# Mutating a minibinder against a TPR-like protein from Physalacriaceae

A tyrosine near the start of the target's chain marks one end of the binding site. It sits on a helix with several leucines and an alanine, beyond which the surface turns polar and rich in glutamine. The target is a TPR-like protein from Physalacriaceae, possibly a single domain of it, and the binder is a helical miniprotein of 76 residues.

Target sequence: MQKLYGSAICLLSERYKQINEYKLAKEHVYQAMQIFEDIGDTHGTAQCLQSLGNVLRMTYQYPQATVNLEKAIQMFEDIGHTLGVAQCLQSLGDVLQMTYQYSETTVNLEKARQIFEDIGDTHGVAQCLQSLGDVL

Starting binder: NPQEKAISETISEALDLIIDFLENDSDDEDAEKTAFKMKDVLEQFKKLGKLSPKQEELYDKVSPMLFDHMQRKANQ

Predicted structure:
Amino acid sequence: MQKLYGSAICLLSERYKQINEYKLAKEHVYQAMQIFEDIGDTHGTAQCLQSLGNVLRMTYQYPQATVNLEKAIQMFEDIGHTLGVAQCLQSLGDVLQMTYQYSETTVNLEKARQIFEDIGDTHGVAQCLQSLGDVL
Amino acid sequence: NPQEKAISETISEALDLIIDFLENDSDDEDAEKTAFKMKDVLEQFKKLGKLSPKQEELYDKVSPMLFDHMQRKANQ
């Protein structure tokens, strides 16, 4: 029941983010994260950190976005969730680009691109290539 | 009780979201199949207040998949 509840809240948060309701998206992410932490669901917690990091990125809170994305990467690595690692590296690359850290942008985007390629995620590869082109 | 009401309301909102996704936003067959499976599971939960172990397993499989797809669209 709690895992189902937390995941439903996460979907609502992504919808709110899609329609630029960032305050509601953040509120839902915090609610879901509390649920996942209470039941020990590390995968759900990592997804919440990823989502929060992206809300913070989209609202220009770059230091906070970096902290949450780095935490999510570590948690996804610990559980072996390579898609989550790549997605967070991609988001972190965007934050680094917006803060003019172009060397680090390239490093993170190339790492994400390689992971997406290894797992056969052609959409992720294309997005990383587009972002790398924007940096150059 | 208040928690059960909050969960029921959230499930109803999630169903509305999934129905809207299926009608307006599904752009590949795998995402559409994932969303449809989630819709079926949530409809049963709303109707009966519980899931079978097999339905819980299906939900646990498909909810991260739909999350990943929706997140990609929201991050664009």
């Amino acid at each position: 029941m709690q895992k189902l509840y937390g995941s439903a809240i996460c979907l609502l948060s992504e919808r709110y983010k899609q329609i630029n309701e960032y305050k509601l998206a953040k509120e839902h992410v915090y609610q879901a994260m509390q649920i996942f932490e209470d039941i020990g669901d590390t995968h759900g917690t990592a997804q919440c950190l990823q989502s929060l990091g992206n809300v913070l990125r989209m609202t220009y809170q770059y230091p906070q976005a970096t902290v949450n994305l780095e935490k999510a990467i570590q948690m996804f690595e610990d559980i072996g969730h390579t898609l989550g690692v790549a997605q967070c590296l991609q988001s972190l690359g965007d934050v680094l680009q917006m803060t003019y850290q172009y060397s680090e942008t390239t490093v993170n985007l190339e790492k994400a691109r390689q992971i997406f390629e290894d797992i056969g995620d052609t959409h992720g590869v294309a997005q990383c290539l587009q972002s790398l082109g924007d940096v150059l | 009780n208040p928690q059960e009401k909050a969960i029921s309301e959230t499930i109803s909102e999630a169903l509305d979201l999934i129905i809207d996704f299926l009608e307006n936003d599904s752009d590949d067959e795998d995402a559409e199949k994932t969303a449809f499976k989630m819709k079926d599971v949530l409809e049963q939960f709303k109707k009966l207040g519980k899931l079978s172990p097999k339905q819980e397993e299906l939900y646990d499989k498909v909810s991260p998949m739909l999350f990943d797809h929706m997140q990609r669209k929201a991050n664009q």

All structures and effects described here came from computation, not from experiment.

At the start, binder helix 1 lay along the target's first helix, touching it from L4 to R15. Binder helix 3 ran from the target's K3 and L4 out to its D121 and H123. Each trial made one mutation in the current lead, the best design up to that point, and was compared with it.

## Trial 1: P2->S

P2->S left predicted affinity essentially unchanged. Neither proline nor serine made lasting contact with the target from this position at the start of binder helix 1. Binder L51 lost touch with target L4, at no evident cost. The starting design remained the lead.

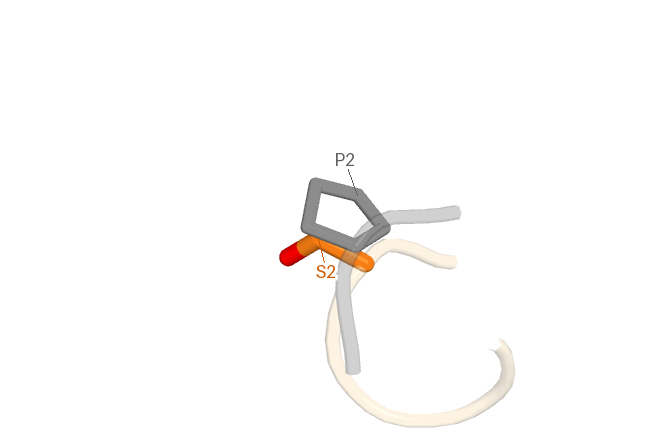
P2->S, with no target residue near enough to draw; close-ups show the old side chain in gray, the new one in orange and target residues in blue. Dashes in these pictures mark polar contacts in a single prediction; the text goes by what most predictions agree on, which may be fewer bonds.

## Trial 2: Q71->Y

Q71->Y was computed to be neutral and was not kept. In binder helix 3, the glutamine had rested against target E14 and Q50 and hydrogen-bonded to Q50 and Q87. Tyrosine lay against those residues and target N54, with a hydrogen bond to target S91 instead. Broader contact may simply have offset the lost amide bonds.

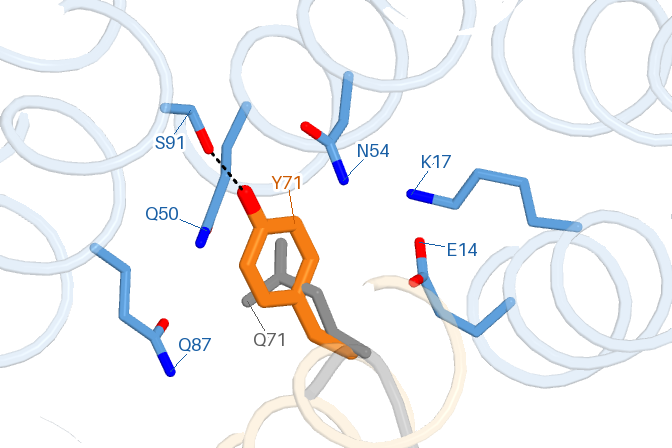
Q71->Y with target E14, K17, Q50, N54, Q87 and S91.

## Trial 3: D60->W

Computed binding went down with D60->W, so the aspartate stayed. It had formed a salt bridge from binder helix 3 to target K3. Tryptophan touched target K3, L4 and S7 but could not pair charges. Binder Y59 also lost its hydrogen bond to the backbone of target L4, while binder L42 and P64 parted from target L4 and H43, respectively. The large ring probably disturbed the fit of its neighbors.

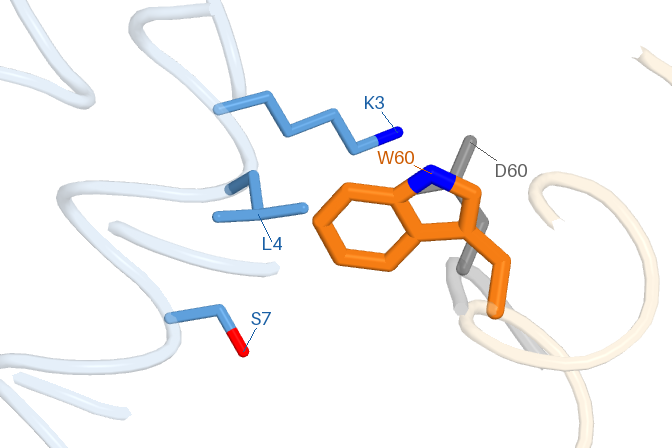
D60->W with target K3, L4 and S7.

## Trial 4: S63->Q

S63->Q was expected to hurt and was discarded. The serine, in binder helix 3, had only grazed target S7. Glutamine pressed against S7 and hydrogen-bonded to target Q47, but binder L42 lost target L4, and binder Q71 no longer rested against target E14. The new bond may not have repaid those shifts, though the contacts do not establish a cause.

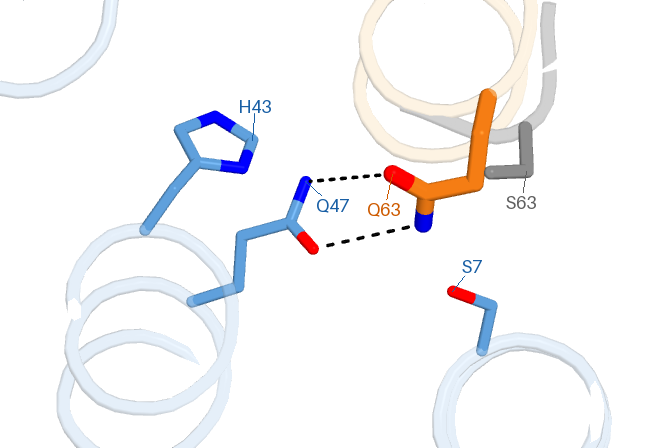
S63->Q with target S7, H43 and Q47.

## Trial 5: L17->V

With L17->V, predicted affinity increased, and the variant became the current lead. Leucine had reached from binder helix 1 to target L11, L12 and R15, whereas valine touched only R15. Elsewhere, binder T10 met target I9, binder A14 met target A8, and binder D68 met target L83. Binder Q71 gave up its contact with target E14 and its hydrogen bond to target Q50, and binder A74 left target K17.

The shorter side chain may have let helix 1 settle closer to the target. A residue can make fewer contacts itself and still improve the modelled interface.

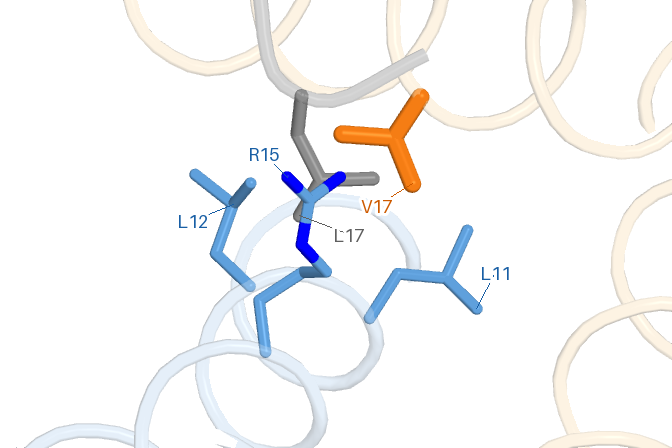
L17->V with target L11, L12 and R15.

## Trial 6: S52->T

S52->T was computed to be unfavorable and was dropped. Neither residue held a contact with the target from this binder loop, yet the binder was modelled in a different placement. Threonine's branched side chain might alter the loop before helix 3, but the contacts offer no explanation.

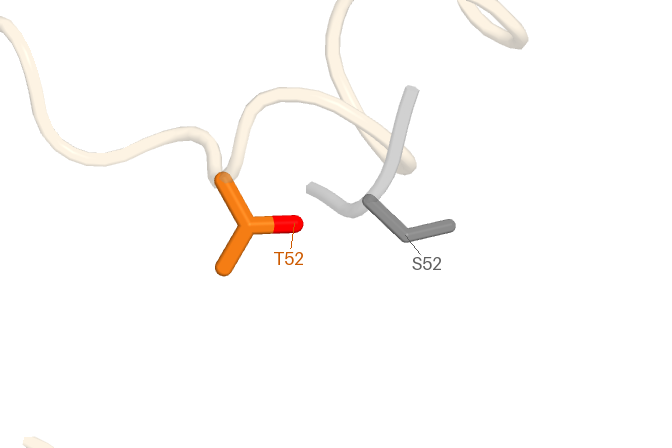
S52->T, with the old binder overlaid on the new pose and no target residue near enough to draw.

## Trial 7: S63->W

Computed binding held level with S63->W, and the lead kept its serine. Where serine had skimmed target S7, tryptophan covered target S7, L11 and Q47. Binder E13 gained a salt bridge to target R15 and binder N75 a hydrogen bond to target R57, while the backbone of binder D68 lost its bond to target Q87. Since this large ring was tolerated, size alone is unlikely to explain the glutamine result.

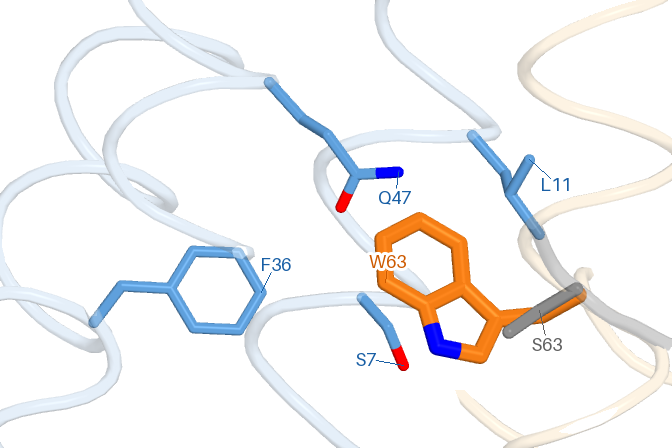
S63->W with target S7, L11, F36 and Q47.

## Trial 8: F67->R

F67->R made little difference to predicted affinity and was not adopted. Phenylalanine, in binder helix 3, had nestled among target C10, E14, Q47 and S51. Arginine found no stable partner, and the binder sat differently on the target. The tie therefore compared different arrangements and did not show that arginine could fill the ring's place.

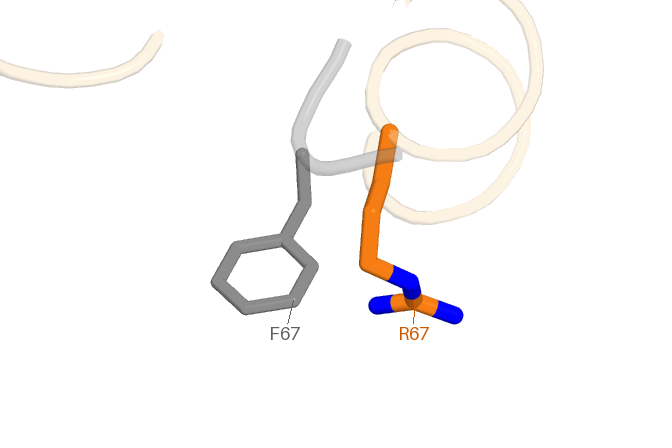
F67->R, with the old binder overlaid on the new pose and no target residue near enough to draw.

## Trial 9: Y59->L

Predicted affinity decreased with Y59->L, so the tyrosine was retained. From binder helix 3, it had lain against target L4 and S7 and hydrogen-bonded to S7. Leucine kept only the L4 contact, and binder T10 slipped off target I9. This spot, where a greasy side chain adjoins a small polar one, seems to suit a residue offering both a ring and a hydrogen-bonding group.

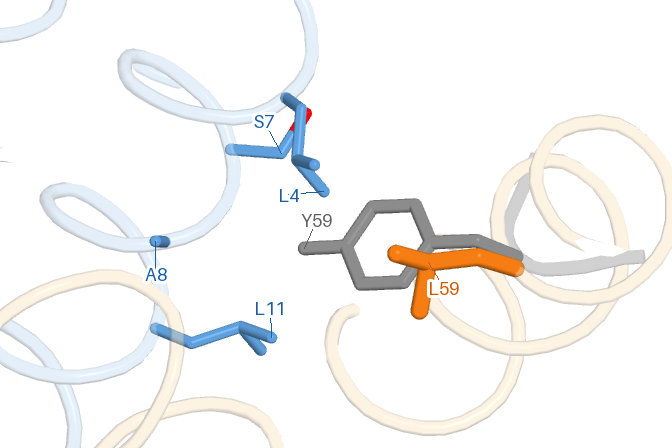
Y59->L with target L4, S7, A8 and L11.

## Trial 10: S63->H

S63->H was expected neither to help nor to hurt, and serine again stayed. Histidine replaced the glancing touch on target S7 with firmer contact to target S7 and L11 and a hydrogen bond to the S7 backbone. Binder T10 lost target A8, and the backbone of binder D68 lost its bond to target Q87. Both tolerated rings reached target L11, which glutamine did not, so that contact may have offset the cost of a larger side chain.

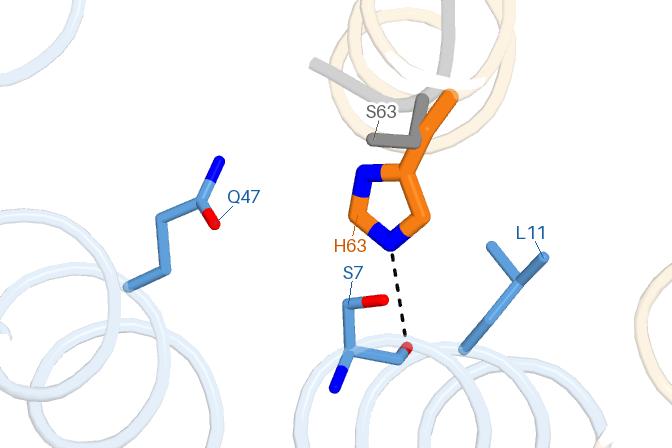
S63->H with target S7, L11 and Q47.

## Trial 11: K73->R

For K73->R, computed binding stayed about the same, as did the lead. Lysine, near the end of binder helix 3, had just brushed target Q18, and arginine made no persistent contact. The swap kept the positive charge and had little interaction to lose.

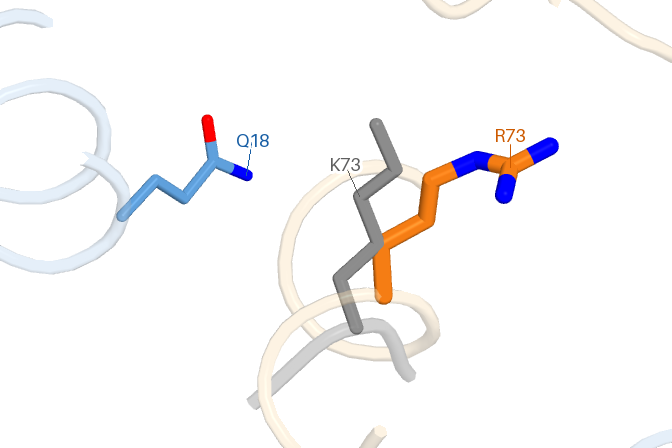
K73->R with target Q18.

## Trial 12: E56->D

E56->D was computed to have no clear effect and was set aside. Glutamate, early in binder helix 3, had made marginal contact with target M1, and the shorter aspartate had no regular partner. The binder also took up another position on the target, a shift that so small a change in contact does not explain.

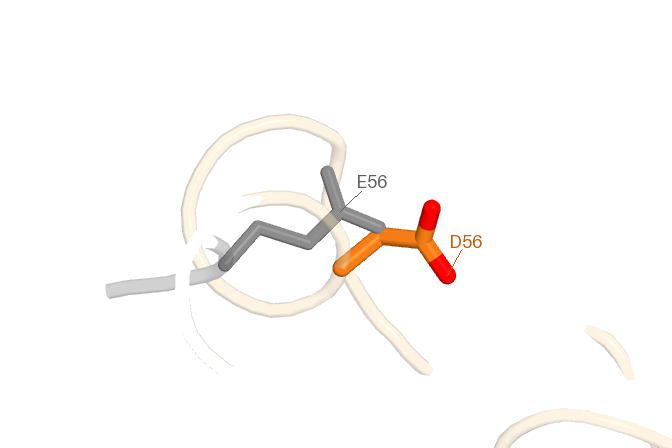
E56->D, with the old binder overlaid on the new pose and no target residue near enough to draw.

## Trial 13: L66->Y

Computed binding went up with L66->Y, which joined V17 in the current lead. Leucine, in binder helix 3, had touched only target L11. Tyrosine kept that contact and extended to target E14. Binder A14 gained target L12 and binder M70 gained target Q18, while binder T10 lost target A8 and I9, and binder D60 lost its salt bridge to target K3.

A ring with a polar tip plausibly suits the boundary between a leucine and a glutamate. The result also suggests that the K3 salt bridge was dispensable, and that D60->W had cost more than a charge pair.

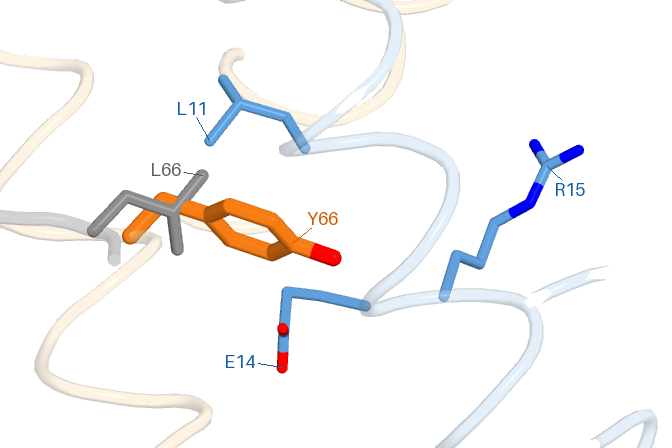
L66->Y with target L11, E14 and R15.

## Trial 14: F67->N

F67->N was computed to be unfavorable, and the lead kept its phenylalanine. The ring now lay among target C10, L11, E14, Q47 and Q50, whereas asparagine only skimmed L11 and Q47. Binder D68 gained a hydrogen bond to target Q87 but also came near target D121, a like charge. Lost packing and repulsion probably both mattered. Arginine had lost the packing too, but its neutral result came with a repositioned binder.

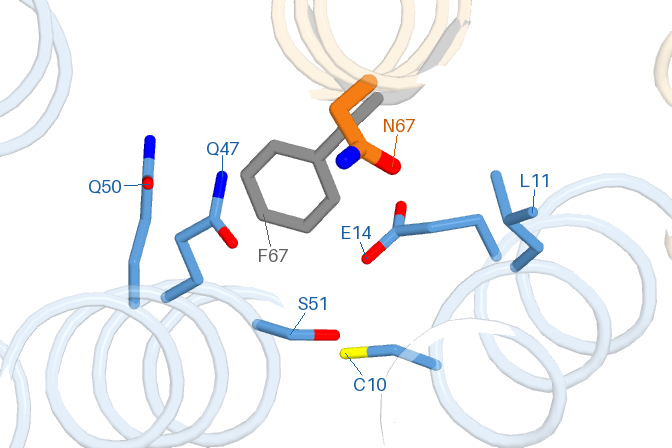
F67->N with target C10, L11, E14, Q47, Q50 and S51.

## Trial 15: I7->K

Predicted affinity barely moved with I7->K, which was not carried forward. Isoleucine, in binder helix 1, had leaned on target Y5. Lysine did likewise and added a hydrogen bond to target Q2. Its hydrocarbon stem could apparently stand in for isoleucine against the ring, while a bond at this edge of the site added little.

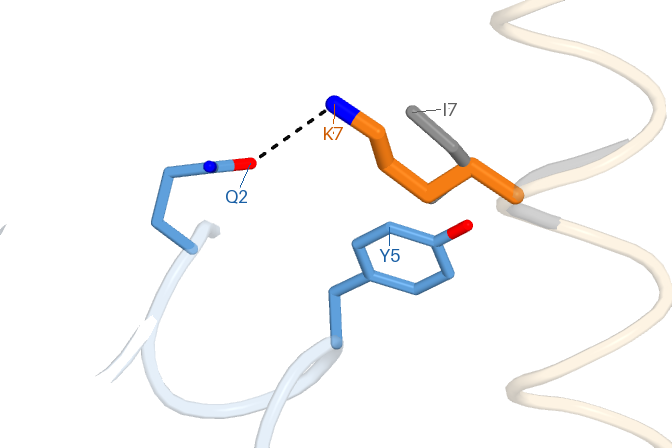
I7->K with target Q2 and Y5.

## Trial 16: R72->K

R72->K was neutral for computed binding, so arginine remained. It had formed a salt bridge from binder helix 3 to target D121 and lain against target H123. Lysine kept the H123 contact but lost the bridge. A backbone hydrogen bond to target Q127 appeared, and binder Q71 met target Q87, which may have made up the difference.

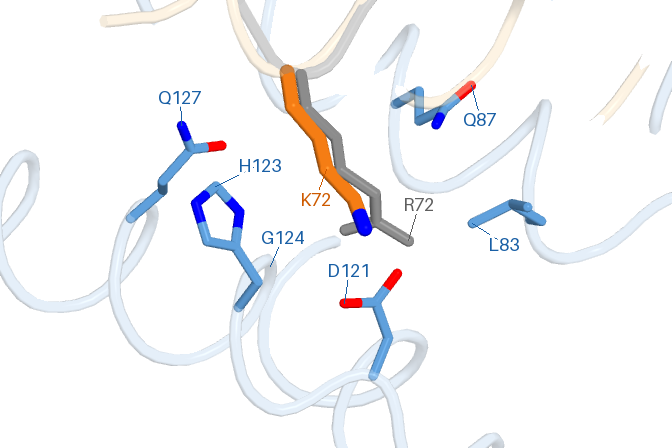
R72->K with target L83, Q87, D121, H123, G124 and Q127.

## Trial 17: N75->H

With N75->H, predicted affinity was much as before, and the lead stood. In the current lead, this asparagine at the tip of binder helix 3 hydrogen-bonded to target Q90 and S91 and rested against Q90. Histidine preserved all of this, fitted more closely against S91 and bonded to target D94, while binder Q71 gained target Q87. Extra hydrogen bonds on a polar surface often yield little, because they replace bonds to water.

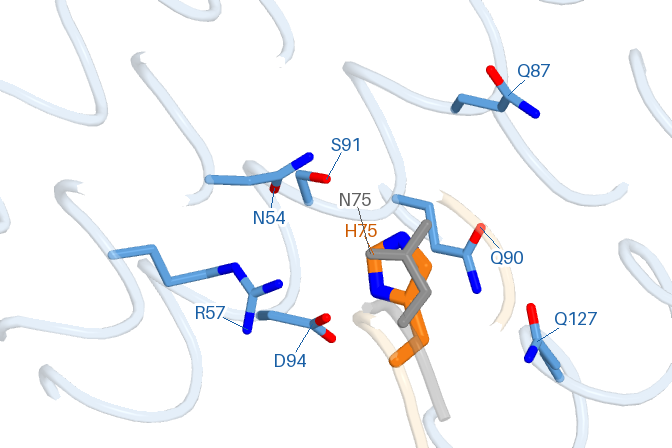
N75->H with target N54, R57, Q87, Q90, S91, D94 and Q127.

## Trial 18: L51->M

L51->M left computed binding level and was not kept. From the loop before binder helix 3, leucine and methionine each touched target L4, and with methionine, binder I7 also reached target M1. Either hydrophobic side chain seemed adequate here.

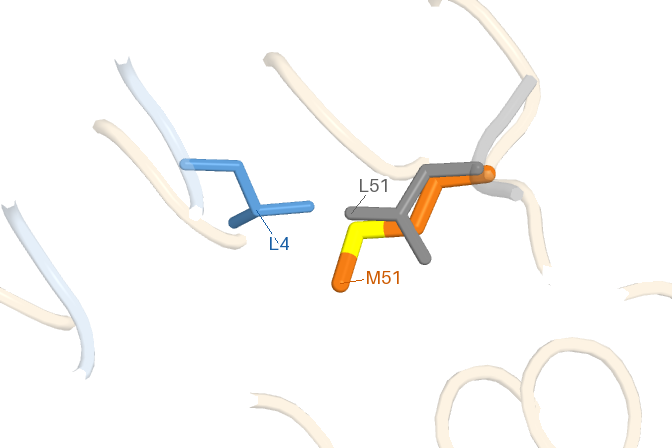
L51->M with target L4.

## Trial 19: E13->G

E13->G was computed to be neither favorable nor unfavorable, and the lead was unchanged. Glutamate had lain against target L12 from binder helix 1, a contact that glycine all but lost. Binder A14 also left L12, but binder T10 regained target A8 and I9. The helix appeared to trade one set of contacts for another.

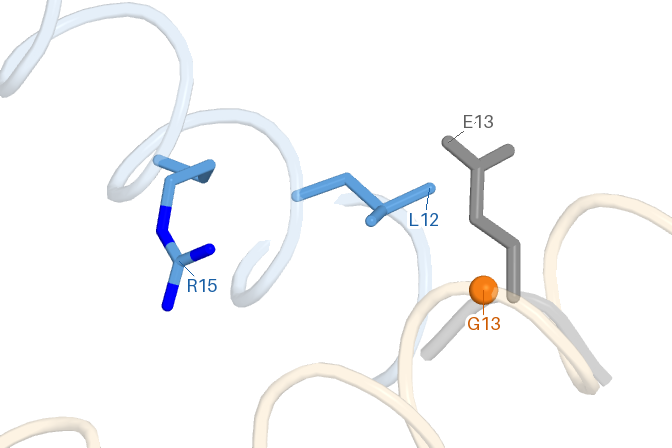
E13->G with target L12 and R15.

## The final design

The best design carried L17->V and L66->Y. Its predicted affinity was far higher than that of the starting binder, and its interface was modelled with confidence.

Final binder: NPQEKAISETISEALDVIIDFLENDSDDEDAEKTAFKMKDVLEQFKKLGKLSPKQEELYDKVSPMYFDHMQRKANQ

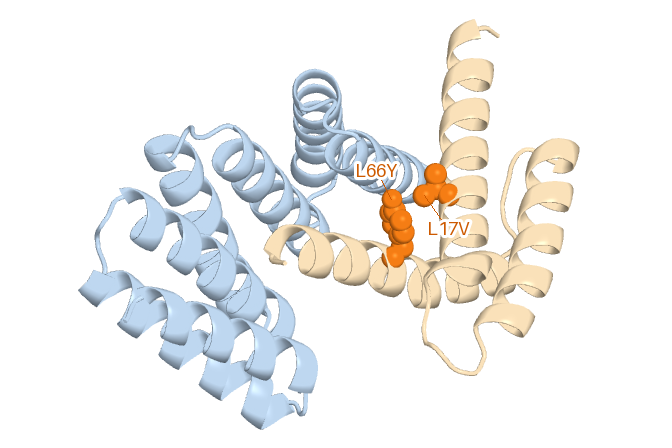
The final complex, with the target in pale blue, the binder in pale orange and the side chains that differ from the start as orange spheres.

## What this target wants from a binder

The predictions favor close, largely hydrophobic coverage of the target's first helix. In the final model, binder I7, T10, I11, A14 and I18 shared target L4, Y5, A8, L11 and L12 among them, with binder L51 also on L4. At binder position 17, facing target R15, compact valine was preferred to leucine.

On binder helix 3, the predictions favor aromatic side chains: Y59 to cover target L4 and hydrogen-bond to S7, Y66 to span target L11 and E14, and, in this binding arrangement, F67 to lie among target C10, L11, E14, Q47 and Q50. Farther along, binder Q71, R72 and N75 met the polar part of the site, where other side chains capable of hydrogen bonding did about as well in the models, but no better.

The predictions argue against leucine at binder position 59, asparagine at 67, tryptophan at 60, glutamine at 63 and, for unclear reasons, threonine at 52. They also give little reason to chase extra hydrogen bonds at the rim, since both computed gains came from refitting side chains around target L11.